The target was a post-transcriptional regulator from Pullulanibacillus.

Target sequence: MHTMDKPIVHGEWDKRLQDLKPFIESKLQEFRLLGLTHIKEKELWAFIKEKMEKEGKKQKKQEWHLYEVVGHIMSVSVNDYMNKIRLEMFQGEDLLTMTQELL

Starting nanobody (VHH), numbered sequentially along the chain: QVKLQQSGGGLVQPGGSLRLSCAASESDIVPPISGWYRQAPGNQRELVATIDLLGTTDYADSVKGRFTISRDNAKNTVYLQMNNLEPGDTAVYYCNLYAMYEDGTNRKYWGQGTQVTVSS

This is the structural model for those sequences.
């Protein structure tokens, strides 16, 4: 019996984490090879879940097939993650706090 | 804590060139993105240029074609080559980097600032 036929309730992807873990680990290795050497599995998985949360909201999606979740894992790129980092650089930053840490 | 040491600023005539340097004190930092900002008196700090770990660069429209950001990973140093300088480029220039640590923390660090003055 294929577990791929059993849907996952939107937002509850962690209940199937054991089935997803080999794909997440493969993507993690890809990111590390491309230079994100300190990225953690938890951070990568959180980023992927954030993208699926947004996608499901747009489509009013309540359930996900396992293959759909795997598809999102495999399609995420290091550039997608770099865009997240670029946006964090543009967030309001307290320059006074940073300068108080100097020297 | 990471310290960013800047150098290379100064006084230059319009049309001149300067190269700014920003060296990180810690050897184990692999910043996914670094950048240069500038702040003129009475203005807010503005982004000038960024470079990421893939080599992708981005520039403010006001400096495109005149400024070039680059990085030497072996020296943990980021550079800003500034050519054809104009009086409007006068500002304190700050480098920054976004550091990701093995313990899962992420931090922004800023350099101390380097004055660039373009005046005839």
């Amino acid at each position: 019996m294929h577990t791929m036929d059993k849907p996952i309730v939107h937002g509850e992807w962690d209940k199937r984490l054991q089935d997803l873990k080999p794909f997440i680990e493969s993507k993690l290795q890809e990111f590390r090879l491309l230079g994100l050497t300190h990225i953690k599995e938890k951070e990568l998985w959180a980023f992927i879940k954030e993208k699926m949360e947004k996608e499901g909201k747009k489509q009013k999606k309540q359930e996900w097939h396992l293959y759909e979740v795997v598809g999102h894992i495999m399609s995420v790129s290091v550039n997608d993650y770099m865009n997240k980092i670029r946006l964090e650089m543009f967030q309001g930053e307290d320059l006074l706090t940073m300068t108080q840490e100097l020297l | 804590q990471v310290k960013l040491q800047q150098s290379g600023g100064g006084l230059v005539q319009p049309g001149g060139s300067l190269r700014l340097s920003c060296a990180a004190s810690e050897s184990d930092i692999v910043p996914p993105i670094s950048g240069w900002y500038r702040q003129a008196p009475g203005n807010q700090r503005e982004l000038v240029a960024t470079i990421d770990l893939l080599g992708t660069t981005d520039y403010a429209d006001s400096v495109k074609g005149r400024f070039t950001i680059s990085r030497d990973n072996a020296k943990n140093t980021v550079y800003l080559q500034m050519n054809n300088l104009e009086p409007g480029d006068t500002a304190v220039y700050y480098c920054n980097l976004y550091a990701m640590y093995e313990d899962g923390t992420n931090r922004k660090y800023w350099g101390q600032g380097t004055q660039v003055t373009v005046s005839s």

All structures and binding effects described here were computed, and none was measured.

In round 1, E102P was predicted to be harmless, and the starting design remained the baseline. Glu102, in the binder's CDR3, lay against target His38 and formed a backbone hydrogen bond with target Lys40. Proline kept both interactions, which suggested that the glutamate's charge contributed little.

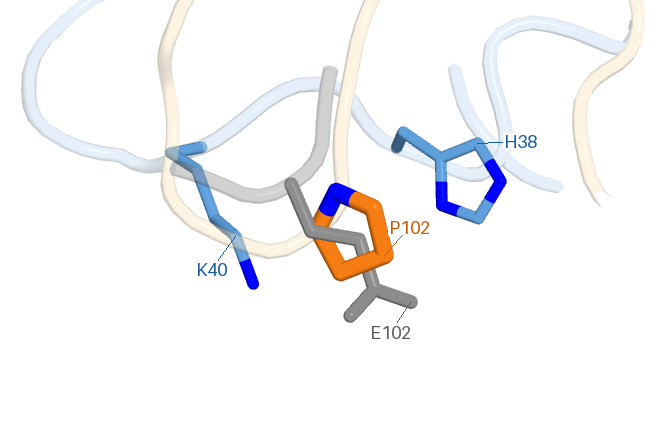
E102P beside target His38 and Lys40, with the old side chain in gray, the new one in orange and target residues in blue. Each close-up shows one of several predicted models, with close polar atoms joined by dashes; the text follows the consensus of the predictions, so the two can differ.

Round 2 introduced D28N in CDR1, which left predicted affinity about the same and was not retained. Binder Asp28 had only grazed target His38, whereas the similarly sized but neutral asparagine formed a backbone hydrogen bond with it. The added bond brought no evident benefit.

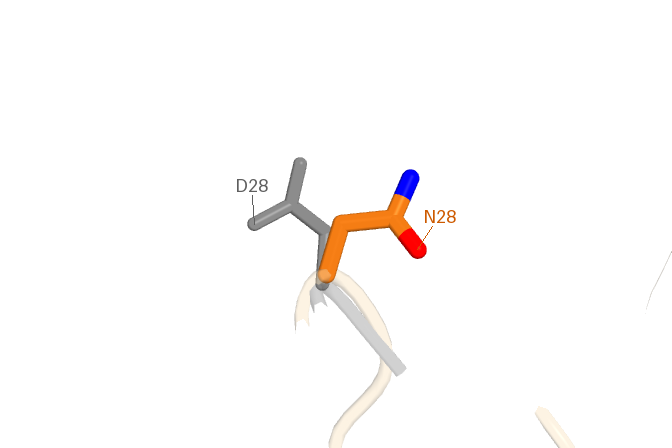
D28N, with the old binder laid onto the new pose and no target residue near enough to be drawn.

With T56E/E102Y in round 3, predicted affinity decreased, and the pair was discarded. In the baseline, Thr56 of CDR2 made marginal contact with target Arg86, while binder Glu102 engaged target His38 and Lys40. The variant could not be placed reliably on the target, so the effects of the new charge and the new aromatic ring could not be separated.

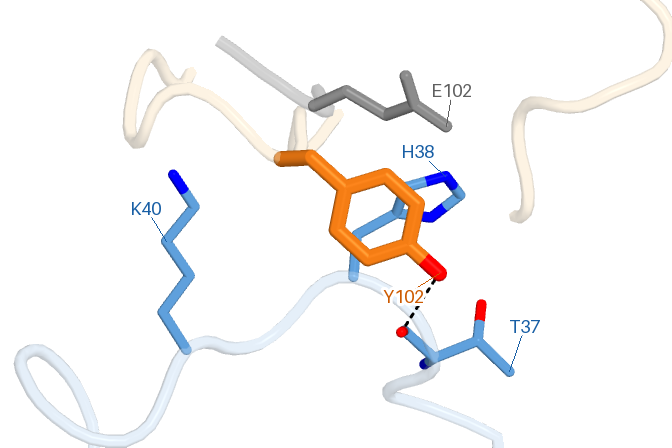
The E102Y substitution with target Thr37, His38 and Lys40.

The CDR3 substitution Y101L, in round 4, was predicted to be harmless but was not adopted. Tyrosine and leucine each only brushed target His38, consistent with a peripheral position at which neither the ring nor its hydroxyl group was needed.

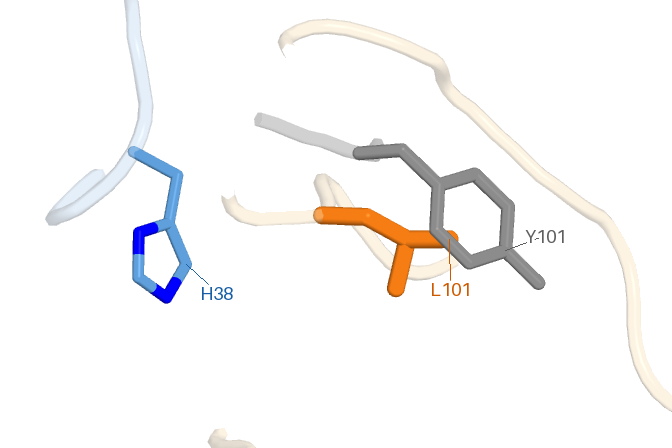
Y101L near target His38.

In round 5, L54F made no appreciable difference to predicted affinity, and the baseline stood. Leu54 of CDR2 rested on target Val78, and the larger phenylalanine kept that contact while also reaching target Leu34. Binder Asp52, however, lost its contact with target Met82. The nonpolar patch appeared to have room for a ring, although the gain may have been offset by the loss nearby.

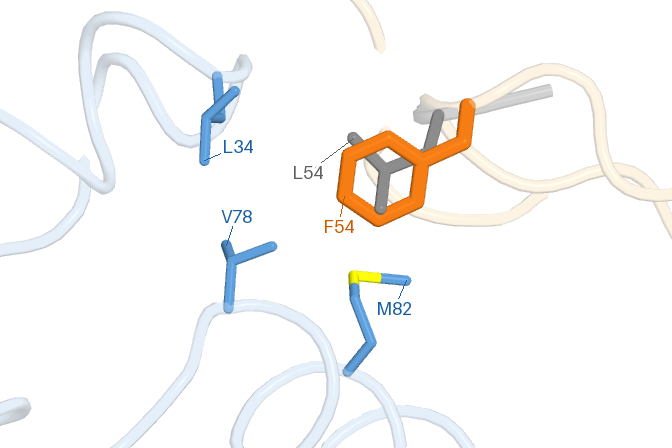
L54F with target Leu34, Val78 and Met82.

Round 6 combined I33L/M100I, which was predicted to be harmful and was dropped. Ile33 of CDR1 had lain against target Ile85, Arg86 and Met89, and Met100 of CDR3 against target Leu36 and Ile39. Both substitutions preserved hydrophobicity while changing the branching of the side chain, yet no dependable binding pose emerged. Shape may have mattered at one or both sites, but neither substitution was tested alone.

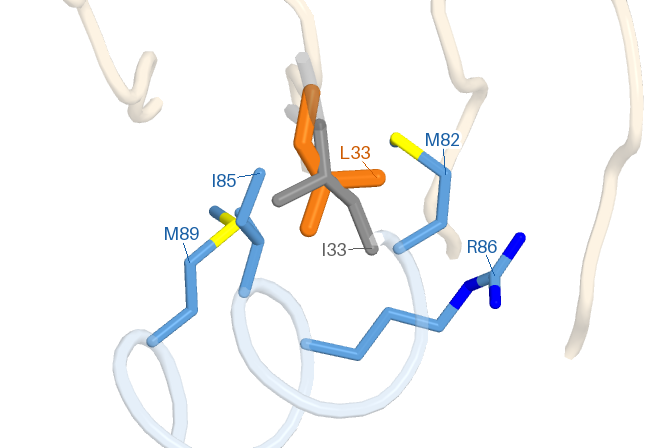
The I33L substitution with target Met82, Ile85, Arg86 and Met89.

In round 7, P32M produced a large increase in predicted affinity and became the baseline. Pro32 of CDR1 had contacted target Leu36, Met82 and Ile85; methionine kept these partners and extended to target Tyr81. Elsewhere, binder Val30 gained contact with target His38 and binder Leu54 with target Asn79, while binder Glu102 drew away from His38. A longer nonpolar side chain probably filled this hydrophobic site better, and removing the proline ring may also have allowed the loop to settle differently.

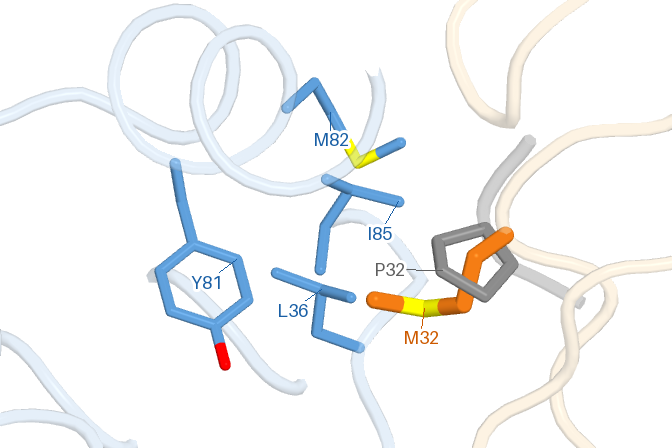
P32M among target Leu36, Tyr81, Met82 and Ile85.

T56S, tested in round 8, was predicted to be harmless and was not carried forward. Binder Thr56 had no consistent partner in this baseline, and serine made only glancing contact with target Arg86. Removing a methyl group at the margin of the interface evidently mattered little.

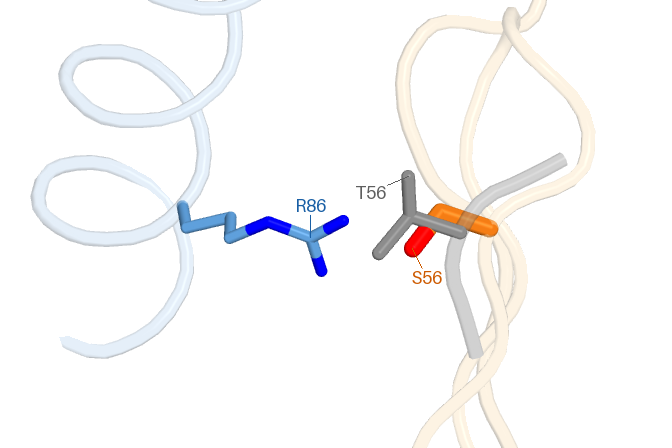
T56S near target Arg86.

Predicted affinity decreased with G104L in round 9, so the glycine was kept. Gly104 of CDR3 had only skimmed target His38 and Lys40. Leucine pressed against Lys40, and binder Ile33 regained contact with target Ile85, so the contacts did not explain the decrease. The loop may have needed glycine's backbone freedom, or a hydrophobic side chain may have been ill suited to these polar surroundings.

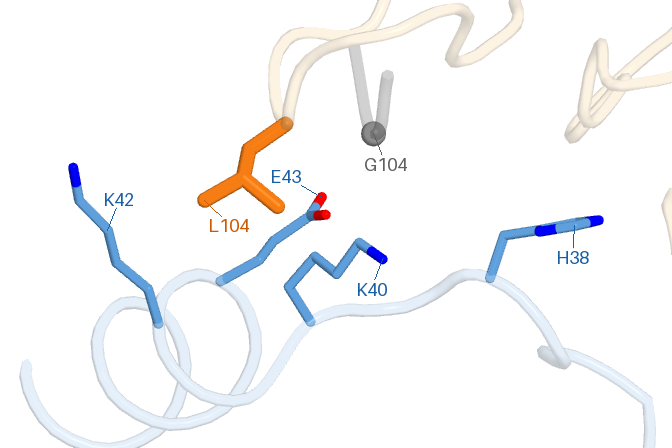
G104L with target His38, Lys40, Lys42 and Glu43.

In round 10, Y98P was predicted to be very harmful and was rejected. Tyr98 of CDR3 had lain along target Ile85, Glu88 and Met89 and formed a hydrogen bond with Glu88, matching a helical surface with both nonpolar and charged groups. With proline, the modelled binding pose was uncertain. Loss of the aromatic ring and hydroxyl was a likely cause, although proline could also have distorted the backbone at the base of the loop.

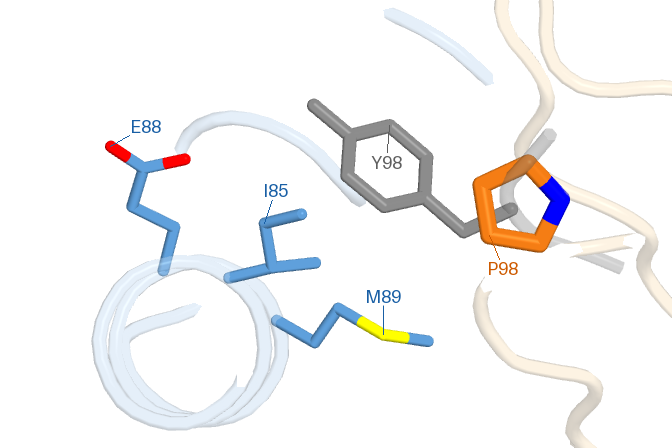
Y98P with target Ile85, Glu88 and Met89.

Round 11 tested L53T, which decreased predicted affinity and left the baseline in place. Leu53 of CDR2 had spanned target Gly35, Leu36 and Met82, whereas threonine reached only Met82. Binder Ile33 recovered its contact with target Ile85, apparently without making up the difference. The shorter, more polar side chain probably left the nonpolar surface around target Gly35 and Leu36 poorly covered.

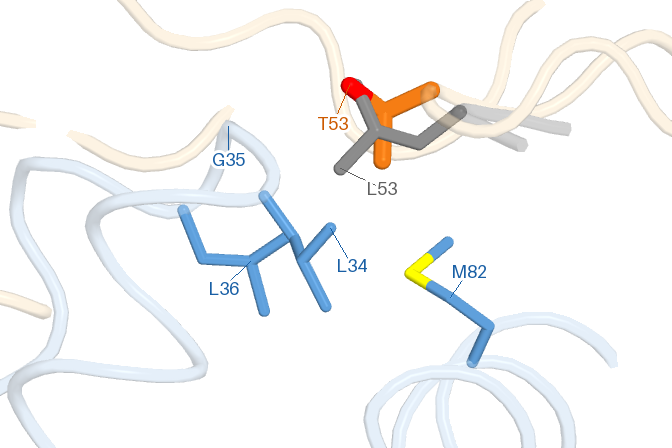
L53T with target Leu34, Gly35, Leu36 and Met82.

In round 12, Y101L/E102P was predicted to be helpful, and both substitutions joined Met32 in the baseline. Binder Leu101, like the tyrosine, scarcely met target His38. Binder Glu102 had been only loosely associated with target His38 and Lys40, and proline restored close contact with His38 and the backbone hydrogen bond with Lys40. Binder Ile33 also regained target Ile85, while binder Met32 lost target Tyr81. Proline may have steadied the loop, but neither substitution could be credited individually. Each had been neutral in the starting design, so the benefit may have depended on their combination or on Met32.

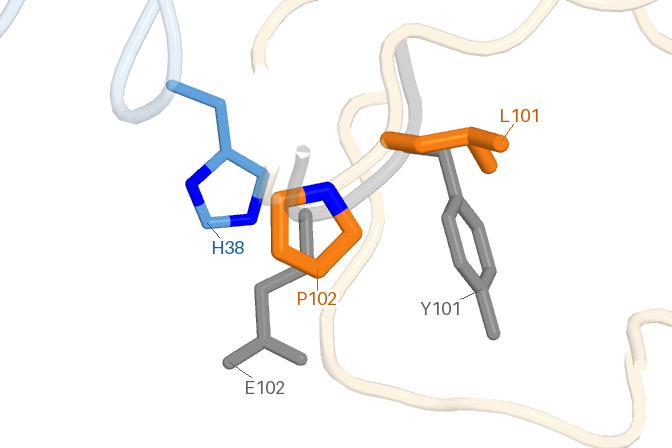
Y101L/E102P beside target His38.

The CDR3 substitution D103F, in round 13, was predicted to be harmful and was not kept. Aspartate and phenylalanine both made only faint contact with target Lys40, but the variant lost the backbone hydrogen bond between binder Pro102 and that lysine. The ring found no new partner and may have shifted the loop, and any attraction between the aspartate and the lysine would also have been lost.

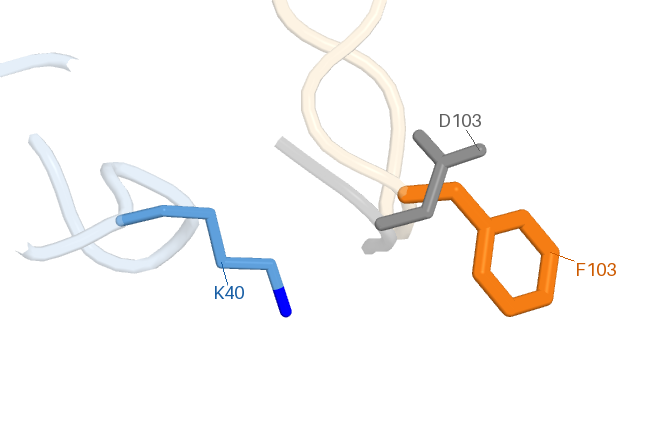
D103F near target Lys40.

For D28N/L54D in round 14, predicted affinity was essentially unchanged, and the baseline was retained. Binder Asp28 now hydrogen-bonded with target His38 through both backbone and side chain, and asparagine kept only the side-chain interaction. Binder Leu54 had covered target Val78, Asn79 and Met82, whereas aspartate had no stable partner. Binder Pro102 also lost its bond with target Lys40, showing that this loss was not always accompanied by a penalty. New contacts may have compensated: binder Met32 with target Met82, binder Arg45 with target Met98, and binder Met100 with target Tyr81.

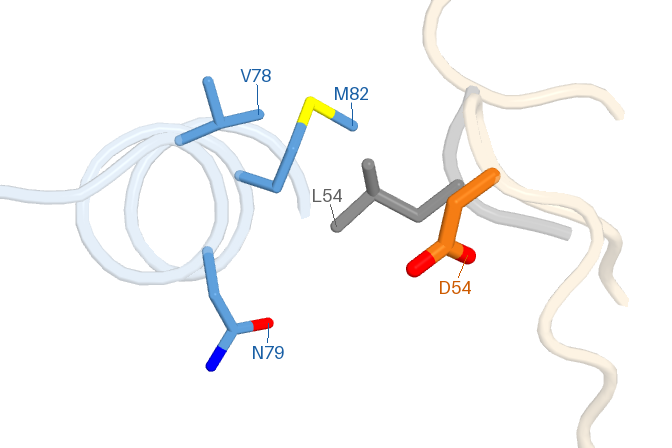
The L54D substitution with target Val78, Asn79 and Met82.

Round 15 paired D52W/M100L, which sharply decreased predicted affinity and was discarded. Asp52 of CDR2 had touched target Met82 and formed a salt bridge with target Arg86; tryptophan contacted both but could not pair with the charge. Binder Leu100 kept the methionine's contacts with target His38 and Ile39 and added Leu36. Binder Met32 gained target Tyr81 and Met82, but binder Val30 lost target Leu36, and binder Leu54 lost target Asn79 and Met82. A bulky ring in place of the salt bridge was a plausible cause, although a contribution from M100L could not be excluded.

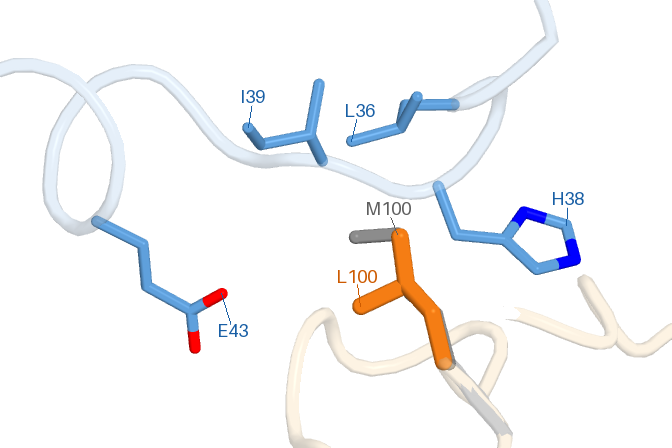
M100L with target Leu36, His38, Ile39 and Glu43, the old binder laid onto the new pose.

In round 16, I33P was predicted to be strongly harmful, and the isoleucine stayed. Binder Ile33 had fitted against target Ile85, Arg86 and Met89, and the proline variant had no trustworthy pose. Proline offers less nonpolar reach and restricts the backbone, either of which could have disturbed this central contact.

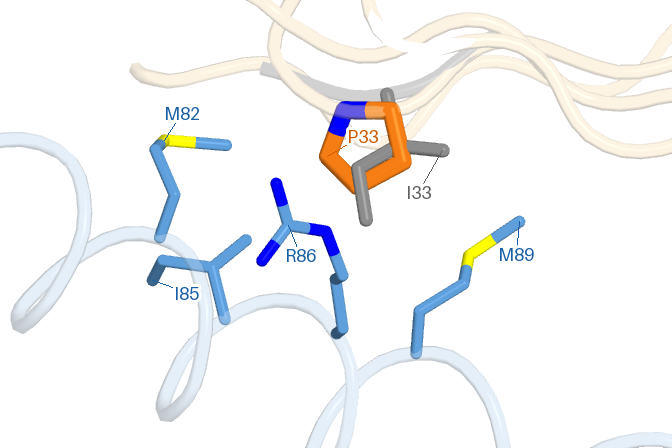
I33P with target Met82, Ile85, Arg86 and Met89, the variant laid onto the earlier design's pose.

P102Q, in round 17, was predicted to be harmless but did not replace the baseline. Glutamine gave up the contact that binder Pro102 made with target His38 while preserving the backbone hydrogen bond with target Lys40. This argued against a strict need for proline and suggested that the position acted largely through its main chain.

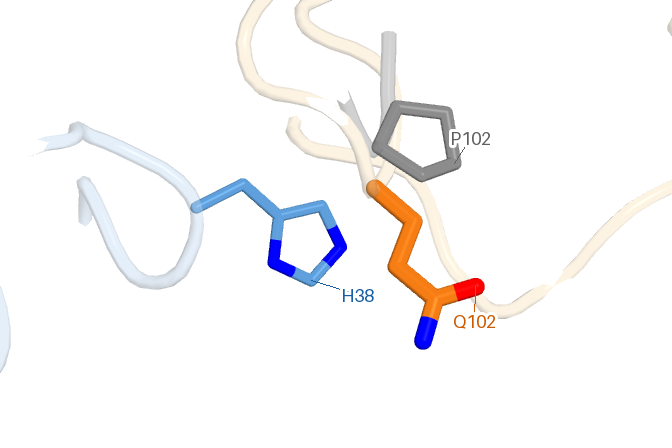
P102Q beside target His38.

A large decrease in predicted affinity followed M32H/D52Q in round 18, and neither substitution was kept. Binder Met32 had contacted target Leu36 and Ile85, but histidine retained only Ile85. Binder Gln52 lay against target Arg86 without the aspartate's salt bridge or its contact with target Met82. Binder Leu53 and Leu54 also lost Met82, and Leu54 lost target Asn79, indicating a wider loosening of CDR2. A polar ring in a hydrophobic site and the removal of a complementary charge could each have contributed.

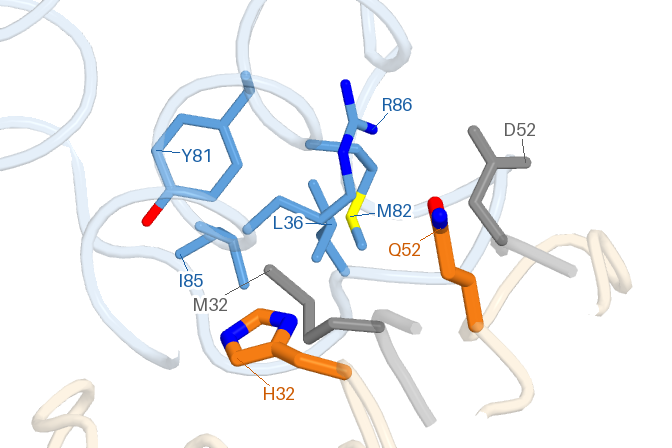
M32H/D52Q with target Leu36, Tyr81, Met82, Ile85 and Arg86.

In round 19, M32L increased predicted affinity and was adopted. Binder Met32 had touched target Leu36 and Ile85, whereas leucine sat against target Met82 and Ile85. The branched, less flexible side chain may have fitted the helix surface more closely, although the exchange of partners did not by itself explain the gain.

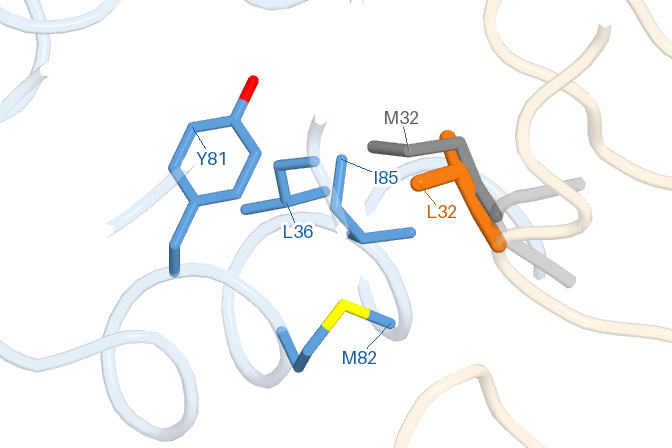
M32L among target Leu36, Tyr81, Met82 and Ile85.

The best design overall carried P32L/Y101L/E102P. Its predicted affinity was far higher than that of the starting nanobody, and its interface was modelled with confidence.

Final sequence: QVKLQQSGGGLVQPGGSLRLSCAASESDIVPLISGWYRQAPGNQRELVATIDLLGTTDYADSVKGRFTISRDNAKNTVYLQMNNLEPGDTAVYYCNLYAMLPDGTNRKYWGQGTQVTVSS

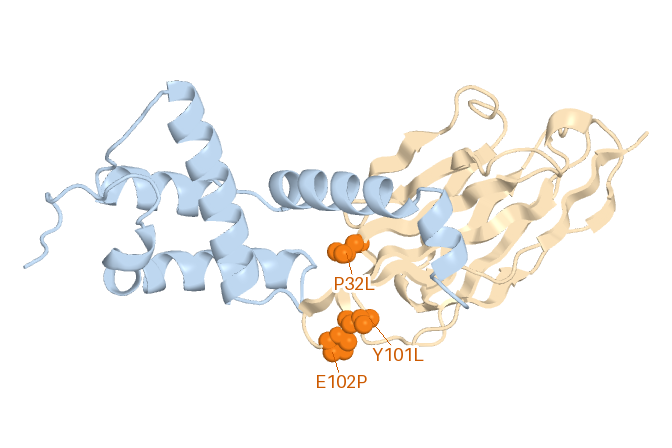
The whole final complex, with the target in pale blue, the binder in pale orange and the side chains that differ from the start as orange spheres.

Overall, the predictions favored nonpolar coverage of target Met82, Ile85 and Met89 and of the adjacent loop around Leu36. On the binder, this meant a sizeable hydrophobic residue at position 32 (leucine over methionine, and methionine over proline), isoleucine at 33, leucine at 53, and tyrosine at 98, which also hydrogen-bonded with target Glu88. Binder Asp52 and Met100 appeared worth keeping, although both were replaced only in double substitutions, and the Asp52 salt bridge with target Arg86 was not evident in the final model.

Binder Asp28, Val30, Met100 and Pro102 held the target loop around His38, with Pro102 bonding to Lys40 through the backbone. Leu101 and Pro102 were favored as a pair, though glutamine also served at 102. Binder Lys108 engaged target Met89, and framework residues Arg45, Leu47 and Trp110 covered target Phe90, Met98 and Glu101, but none of these binder positions was varied. Binder positions 28, 54 and 56 tolerated some change. The predictions disfavored proline at binder positions 33 and 98, a short polar residue at 53, and bulky hydrophobic residues at 103 and 104, near target Lys40.